Student: The target is a two-component response regulator from Myxococcales, and the site is a mostly helical patch with adjoining loops.

Its sequence is: MTIRKVLLVDDEEDIRTVGHLSLKRVGGWQTVLAASGAEAVALAAAEKPDVILLDVMMPGMDGPTTFGQLRAQEATAHTPIIFMTAKIQKQEVARYLELGAAGVISKPFDPMTLPTEIRKLLPST

The starting antibody Fv is: VH: EVQLVQSGAEVKKPGESLKISCKGSGYTSTSLFIGWVRQMPGKGLEWMGMIVLADSDTRYSPSFQGQVTISADKSITTAYLQWSSLKASDTAMYYCARDRYKNMAWFLDPWGQGTLVTVSS VL: DIVMTQTPLSSPVTLGQPASISCRSSQSVQYAPGINILSWLQQRPGQPPRLLIYKASTRASGVPDRFSGSGAGTDFTLKISRVEAEDVGVYYCMQLLEVPLTFGGGTKVEIK

Structure prediction before any mutation:
Amino acid sequence: MTIRKVLLVDDEEDIRTVGHLSLKRVGGWQTVLAASGAEAVALAAAEKPDVILLDVMMPGMDGPTTFGQLRAQEATAHTPIIFMTAKIQKQEVARYLELGAAGVISKPFDPMTLPTEIRKLLPST
Amino acid sequence: EVQLVQSGAEVKKPGESLKISCKGSGYTSTSLFIGWVRQMPGKGLEWMGMIVLADSDTRYSPSFQGQVTISADKSITTAYLQWSSLKASDTAMYYCARDRYKNMAWFLDPWGQGTLVTVSS
Amino acid sequence: DIVMTQTPLSSPVTLGQPASISCRSSQSVQYAPGINILSWLQQRPGQPPRLLIYKASTRASGVPDRFSGSGAGTDFTLKISRVEAEDVGVYYCMQLLEVPLTFGGGTKVEIK
């Protein structure tokens, strides 16, 4: 698949700043930022990103809840979603994949390698 | 110490093909990001594009899109710059440089020694 | 594309005297508060470019402290406090915030 636009969802401003520049500068992608799950659902429908990077631990509406709402929304029902989490234990990763996520990326991430990690998790078509 | 070593100078005629190389050494990481920079005789520096060696993903400056091919062989930590049909206007010095992220900043360091390409009839 | 404009084009300097080079970007090169993705390069005659300053004001390893960078947003300055013979060459600013990466036109520092 060809990636042109990425939605990055994370409640921490520093993570959004680093991720935004990584995806834009190293990935070469348009990048949309959301600071919450609710904002992510609205922006995903409006912006129609090719992939969504979704933080697991967010106040209020967490990553898994946001995932469910994105899947229930027709505009984003088939959009690849990659979870971003500090907890990469085998059972946690398996749980996210069982939800239907395209993959899991550990935090903290390396800004130089994040785009490569995203590409590895998506089907090469 | 990390170093970039480029292939030697080339003298070519218009219409000939050419592939020059940039080999990294001293790296402890499999991820290497290489940019290519042109300097025409007596002129400034122009960023041509970059490649991520790990997945061969490339970016081209719009000015060089379709003019050159950037490629890599990650098994030998080498990036390439290639022309299918050289022009006299391709006469220039070509540098490779490592695109790095450190301490919340991107920068080019180190630089290769340069490869002089001369295209004349 | 972010356009980088350097002044002066040429800076003839008496040995031991200061030199000052200006760089302006067409858009902010600020990555985060206090962090500007702006580098200064030195190219001595017949040599490849060499990193002097990154992040607008951080000296690269092995760069003498007579070189200093300052500025933020769109306006940056490289200063050489006391020019030495080995400082002869062309100095370039460049932004690394956005692809395509772009360079200033260069400033030639020479001894008069």

How should I read the comparisons?

Tutor: All structures and outcomes here come from computed predictions, and none reflects a measured affinity. Numbering runs sequentially along each chain, with no antibody scheme. Each variant is compared with the parent, meaning the best design so far.

Student: What does light-chain Val99Gln do in CDR-L3?

Tutor: It is predicted to impair binding severely. Valine rests against Arg25 in a target helix, and a longer, polar glutamine may fit poorly against that arginine's hydrocarbon stem. The variant has no reliable placement on the target, so its contacts are unknown. Valine stays.

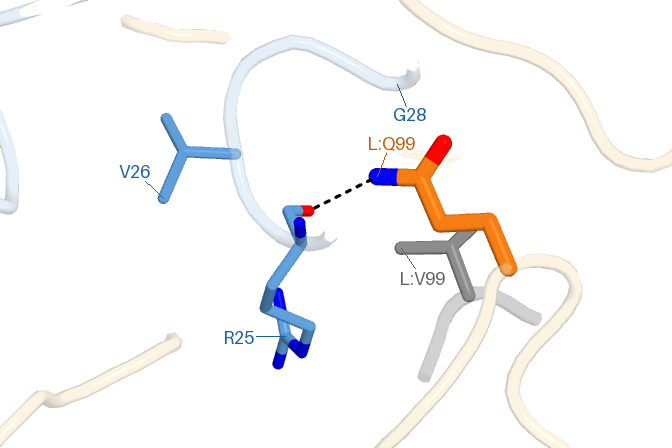
Light-chain Val99Gln is shown near target Arg25, Val26 and Gly28, with the old side chain gray, the new one orange and target residues blue. The close-ups each come from a single predicted structure, whose polar contacts are dashed; a bond that most other predictions lack is treated as absent in the text.

Student: And heavy-chain Arg59Asn, in CDR-H2?

Tutor: The modelled interaction gets much weaker, so arginine remains. Although close to the positive target Arg119, it hydrogen-bonds to the backbone of target Val26 and Gly27 and lies against Gly27 and Gly28. The variant's geometry is uncertain, but asparagine is probably too short to do the same.

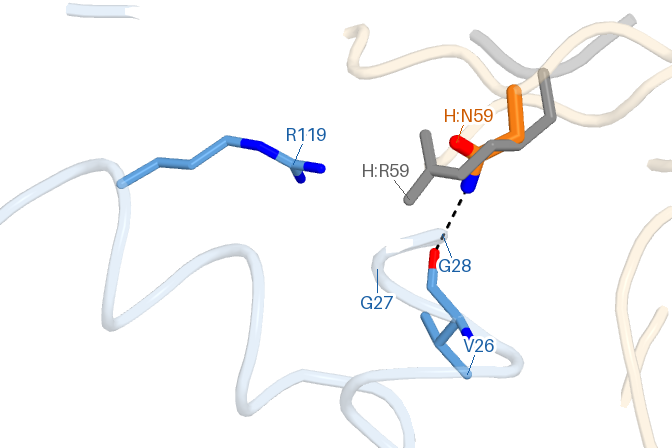
Heavy-chain Arg59Asn is shown with target Val26, Gly27, Gly28 and Arg119.

Student: What about heavy-chain Arg100Val together with light-chain Glu98Tyr?

Tutor: Predicted binding is greatly reduced, and neither change is kept. Heavy-chain Arg100 in CDR-H3 only grazes target Met112, while light-chain Glu98 in CDR-L3 forms a salt bridge with target Lys24. Tyrosine cannot supply that charge, but with paired changes and no dependable structure, neither can be singled out.

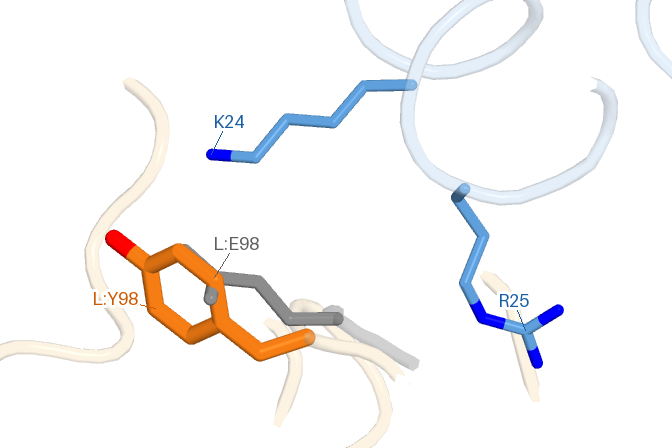
Light-chain Glu98Tyr appears beside target Lys24 and Arg25.

Student: How does heavy-chain Arg59Gln fare?

Tutor: It is predicted to diminish binding, and the parent stands. The new contacts cannot be assigned with confidence. Glutamine is longer than asparagine, yet both lack arginine's reach and its guanidinium group, which seems well suited to the target backbone around Val26 and Gly27.

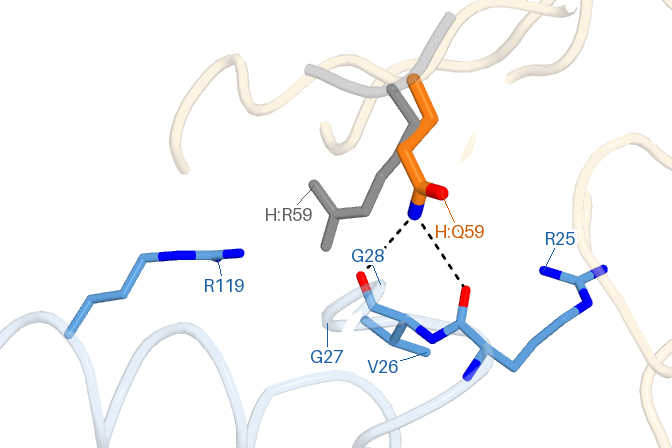
Heavy-chain Arg59Gln is drawn with target Arg25, Val26, Gly27, Gly28 and Arg119.

Student: Suppose heavy-chain Trp106Ile is combined with light-chain Leu96Trp.

Tutor: The modelled interface deteriorates sharply, and both are dropped. Heavy-chain Trp106 in CDR-H3 covers target Leu21, Arg25, Val26, Pro111 and Met112, while light-chain Leu96 in CDR-L3 hydrogen-bonds to Arg25 through its backbone. Isoleucine might leave a gap, or the new tryptophan might crowd its neighbours. No trustworthy arrangement emerges to separate these possibilities.

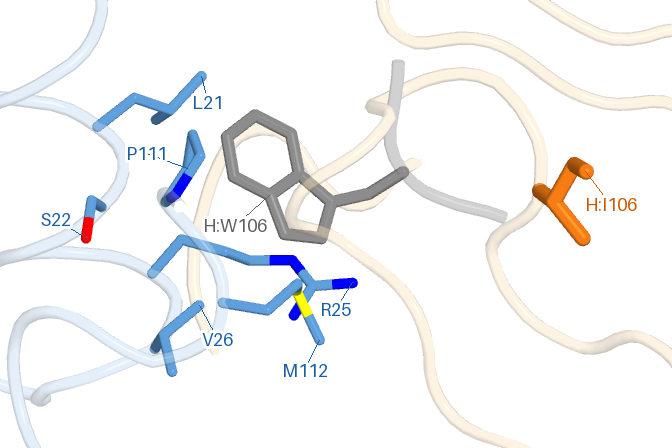
Heavy-chain Trp106Ile is overlaid on the parent's pose, among target Leu21, Arg25, Val26, Pro111 and Met112.

Student: What happens with heavy-chain Ala54Gly in CDR-H2?

Tutor: Predicted binding is reduced, so alanine stays. It only brushes target Thr116, and the variant cannot be placed reliably, so contacts explain little. Glycine may make the loop more flexible.

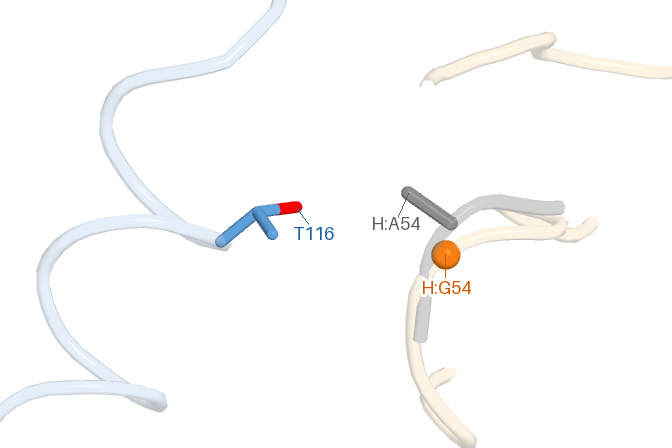
Heavy-chain Ala54Gly is shown next to target Thr116.

Student: And heavy-chain Asp57Tyr, in the same loop?

Tutor: This is predicted to improve binding, and the variant becomes the parent. Aspartate forms a salt bridge with target Arg119. Tyrosine gives that up but still lies against Arg119, and it reaches target Gly27, hydrogen-bonding to its backbone. Heavy-chain Arg59 also leaves Gly27, moving its hydrogen bonds from the target backbone at Val26 and Gly27 to Lys24 and Arg25. The ring's broader coverage and this rearrangement apparently outweigh the lost charge pair.

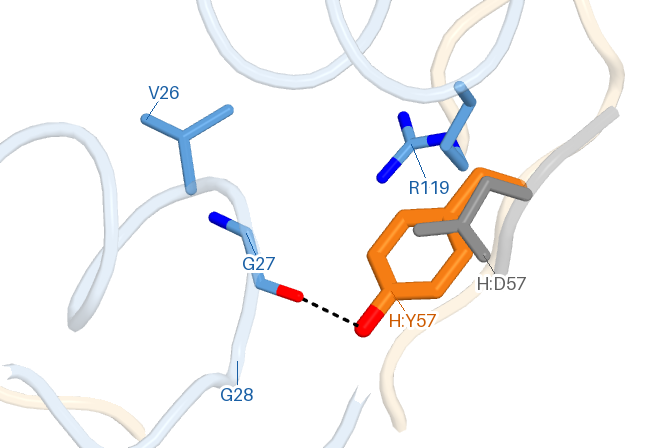
Heavy-chain Asp57Tyr appears with target Val26, Gly27, Gly28 and Arg119.

Student: What does heavy-chain Trp106Gln do?

Tutor: The modelled interaction gets far weaker, and tryptophan is retained. In this parent its ring touches target Arg25, Val26, Pro111 and Met112. Where glutamine would sit is unclear, but a flexible amide is probably a poor match for that largely nonpolar surface.

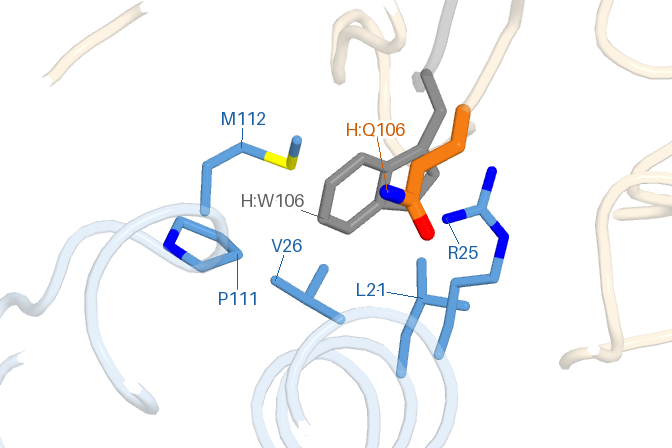
Heavy-chain Trp106Gln is drawn among target Leu21, Arg25, Val26, Pro111 and Met112.

Student: How about heavy-chain Tyr57Phe?

Tutor: Predicted binding is essentially unchanged, so the parent keeps tyrosine. Phenylalanine loses the hydrogen bond to the target Gly27 backbone but still sits against Gly27 and Arg119. That suggests the ring matters more here than the hydroxyl.

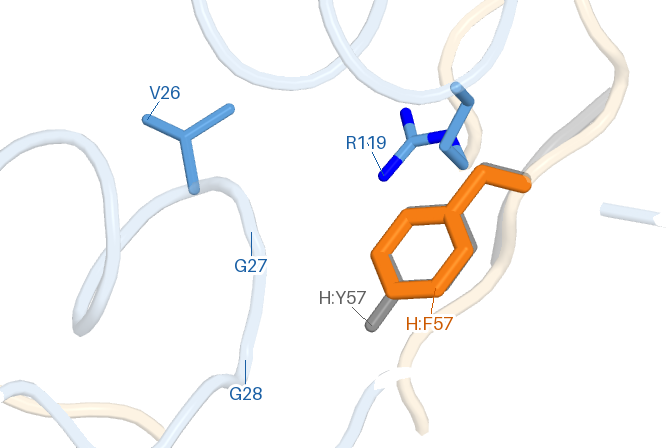
Heavy-chain Tyr57Phe is shown beside target Val26, Gly27, Gly28 and Arg119.

Student: What follows from heavy-chain Tyr101Pro in CDR-H3?

Tutor: It is predicted to diminish binding greatly and is set aside. Tyrosine leans on Pro111 and Met112 in a target loop. Proline has little reach and constrains the backbone, and either could matter, though the variant gives no credible complex to inspect.

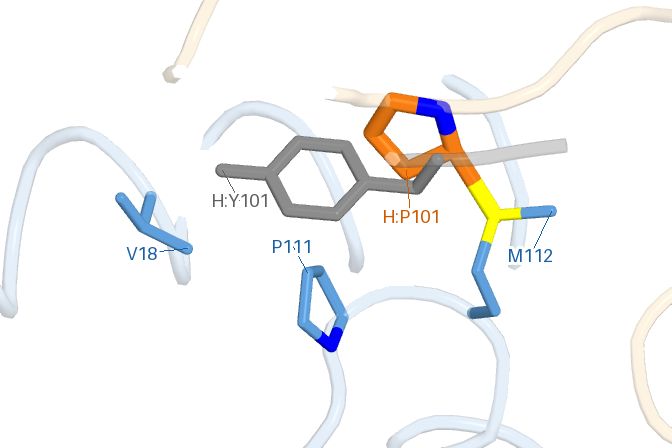
Heavy-chain Tyr101Pro appears with target Val18, Pro111 and Met112.

Student: And heavy-chain Asp99Glu, also in CDR-H3?

Tutor: The modelled interface deteriorates, so aspartate stays. Both acids form a salt bridge with target Arg25. Elsewhere, heavy-chain Met104 gains contact with target Val18 and light-chain Tyr31 hydrogen-bonds to the target Thr17 backbone, while light-chain Leu97 loses target Leu21. These exchanges offer no clear explanation, although the longer acid may nudge the loops into a less favourable fit.

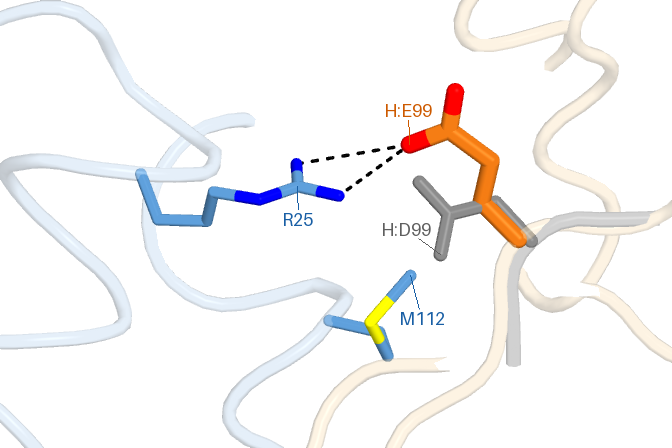
Heavy-chain Asp99Glu is drawn with target Arg25 and Met112.

Student: What about heavy-chain Tyr101Val?

Tutor: Predicted binding is sharply reduced, and the parent is kept. The variant's placement is too uncertain to interpret. Like proline, valine may be too short to replace tyrosine against target Pro111 and Met112, so being nonpolar seems insufficient.

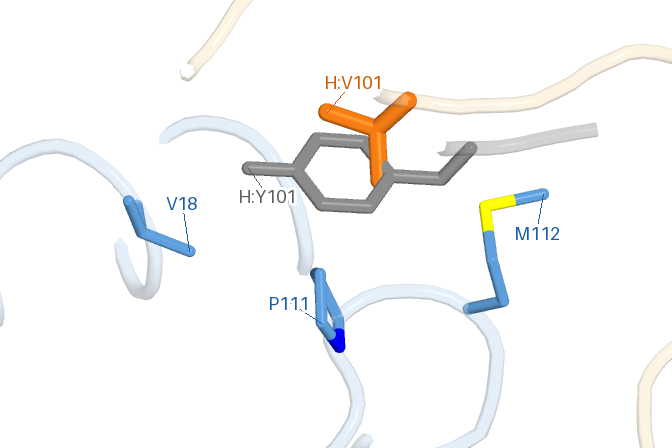
Heavy-chain Tyr101Val is shown near target Val18, Pro111 and Met112.

Student: How does heavy-chain Trp106Phe compare?

Tutor: The modelled interaction gets stronger, and this change is carried forward. Phenylalanine keeps the contacts with target Arg25, Val26 and Met112, gives up Pro111 and picks up Leu21, which light-chain Leu97 releases. Unlike glutamine or isoleucine, it preserves a flat aromatic face, and its smaller ring may settle more easily against the helix.

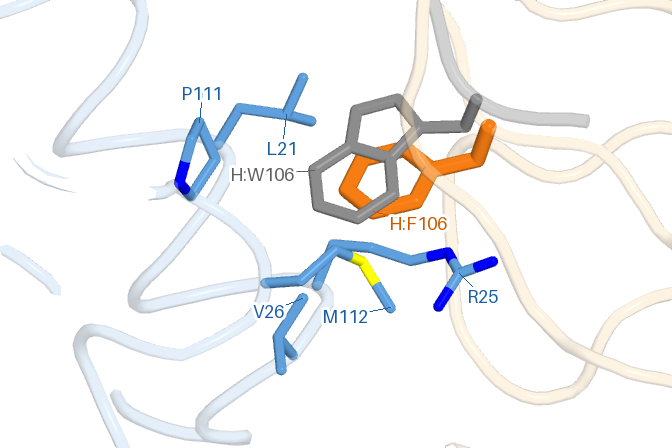
Heavy-chain Trp106Phe appears among target Leu21, Arg25, Val26, Pro111 and Met112.

Student: What does heavy-chain Arg100Gln do?

Tutor: It is predicted to boost binding and joins the parent. Both side chains merely skim target Met112, so direct contacts do not explain the gain. Removing a positive charge near a site rich in basic residues might help. The earlier valine also removes it, but its accompanying light-chain change prevents a clean comparison.

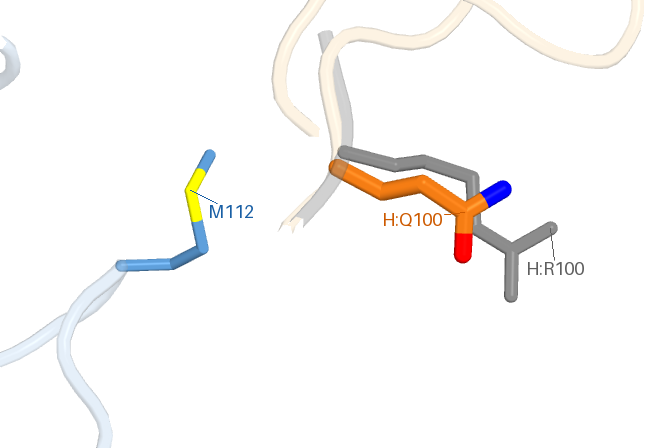
Heavy-chain Arg100Gln is drawn beside target Met112.

Student: And heavy-chain Val52Leu in CDR-H2?

Tutor: That change is predicted to impair binding, so valine remains. Valine lightly touches target Thr116 and Arg119. Leucine adds only a glancing contact with target Met112, while heavy-chain Phe33 gains contact with target Val26. Those additions do not account for the decline, though the extra bulk may disturb nearby packing.

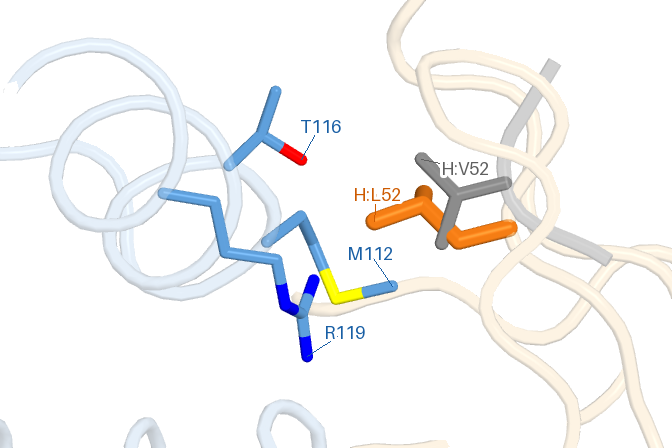
Heavy-chain Val52Leu is shown with target Met112, Thr116 and Arg119.

Student: What happens when heavy-chain Phe33Val, in CDR-H1, accompanies heavy-chain Tyr101Met?

Tutor: The modelled interface improves greatly, and both changes enter the parent. At heavy-chain position 33, valine keeps phenylalanine's contact with target Met112 but loses Thr113. At position 101, methionine keeps target Pro111 and trades Met112 for Val18 and Leu21 on the helix. Elsewhere, heavy-chain Asp55 gains a hydrogen bond to target Thr116, heavy-chain Asp99 meets target Met112, and heavy-chain Met104 meets target Asp14.

Long, flexible methionine plausibly reaches a hydrophobic patch that proline and valine cannot, while a smaller residue at 33 may let the loops settle closer. Neither change appears alone, so the credit belongs to the pair.

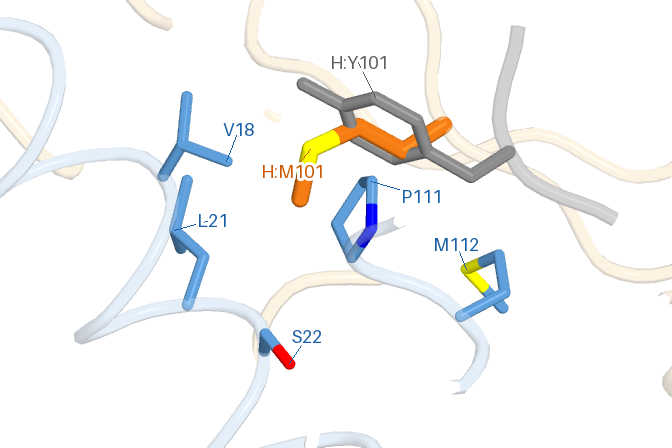
Heavy-chain Tyr101Met appears with target Val18, Leu21, Ser22, Pro111 and Met112.

Student: How about heavy-chain Met50Lys in CDR-H2?

Tutor: The modelled interaction gets weaker, and methionine stays. It makes only faint contact with target Arg25 and Val26. Lysine hydrogen-bonds to their backbone but brings a positive charge close to Arg25, and heavy-chain Arg59 loses its bonds to the backbone of target Lys24 and Arg25. Repulsion and those losses probably cost more than the new bonds return.

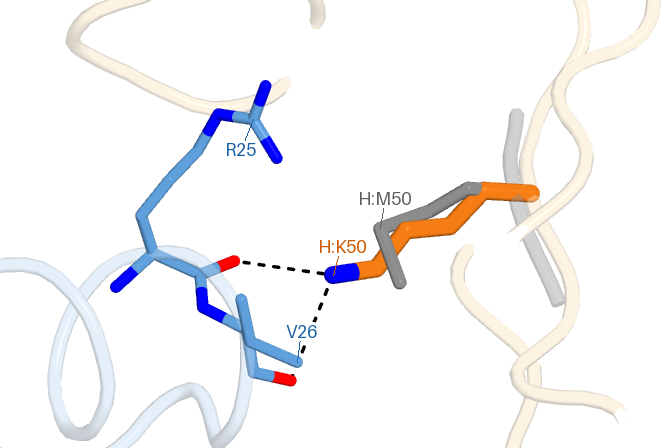
Heavy-chain Met50Lys is drawn next to target Arg25 and Val26.

Student: Which design comes out best overall?

Tutor: It is the one carrying heavy-chain Phe33Val, Asp57Tyr, Arg100Gln, Tyr101Met and Trp106Phe, with the light chain unaltered. Its predicted binding is greatly improved over the start, and its interface is modelled with confidence.

Its sequence is: VH: EVQLVQSGAEVKKPGESLKISCKGSGYTSTSLVIGWVRQMPGKGLEWMGMIVLADSYTRYSPSFQGQVTISADKSITTAYLQWSSLKASDTAMYYCARDQMKNMAFFLDPWGQGTLVTVSS VL: DIVMTQTPLSSPVTLGQPASISCRSSQSVQYAPGINILSWLQQRPGQPPRLLIYKASTRASGVPDRFSGSGAGTDFTLKISRVEAEDVGVYYCMQLLEVPLTFGGGTKVEIK

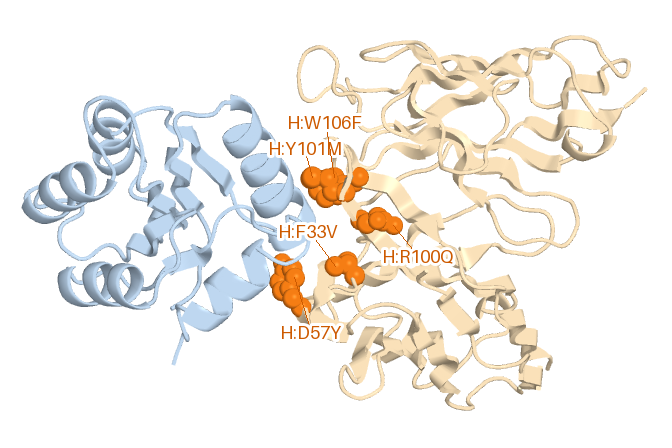
The whole final complex is shown with the target pale blue, the binder pale orange and the side chains that differ from the start as orange spheres.

Student: So what does this target want from a binder?

Tutor: The predictions favour nonpolar coverage of target Val18, Leu21, Val26, Pro111 and Met112. That comes from an aromatic ring at heavy-chain 106, preferably phenylalanine, and a long methionine at heavy-chain 101 paired with valine at heavy-chain 33. Both chains surround target Arg25, with a short acid at heavy-chain 99, a backbone hydrogen bond from light-chain Leu96 and packing from light-chain Leu101. In CDR-H2, the predictions favour a ring at 57 against target Gly27 and Arg119, and arginine at 59 to reach the target backbone, while heavy-chain Asp55 engages target Thr116 and Arg119.

In the heavy chain, they disfavour short residues at 101, amides at 59 or 106, a longer acid at 99, leucine at 52, glycine at 54 and lysine at 50, beside target Arg25. In the light chain, they favour keeping valine over glutamine at 99. An added hydrogen bond or contact is no guarantee of better predicted binding, especially when it displaces an existing one.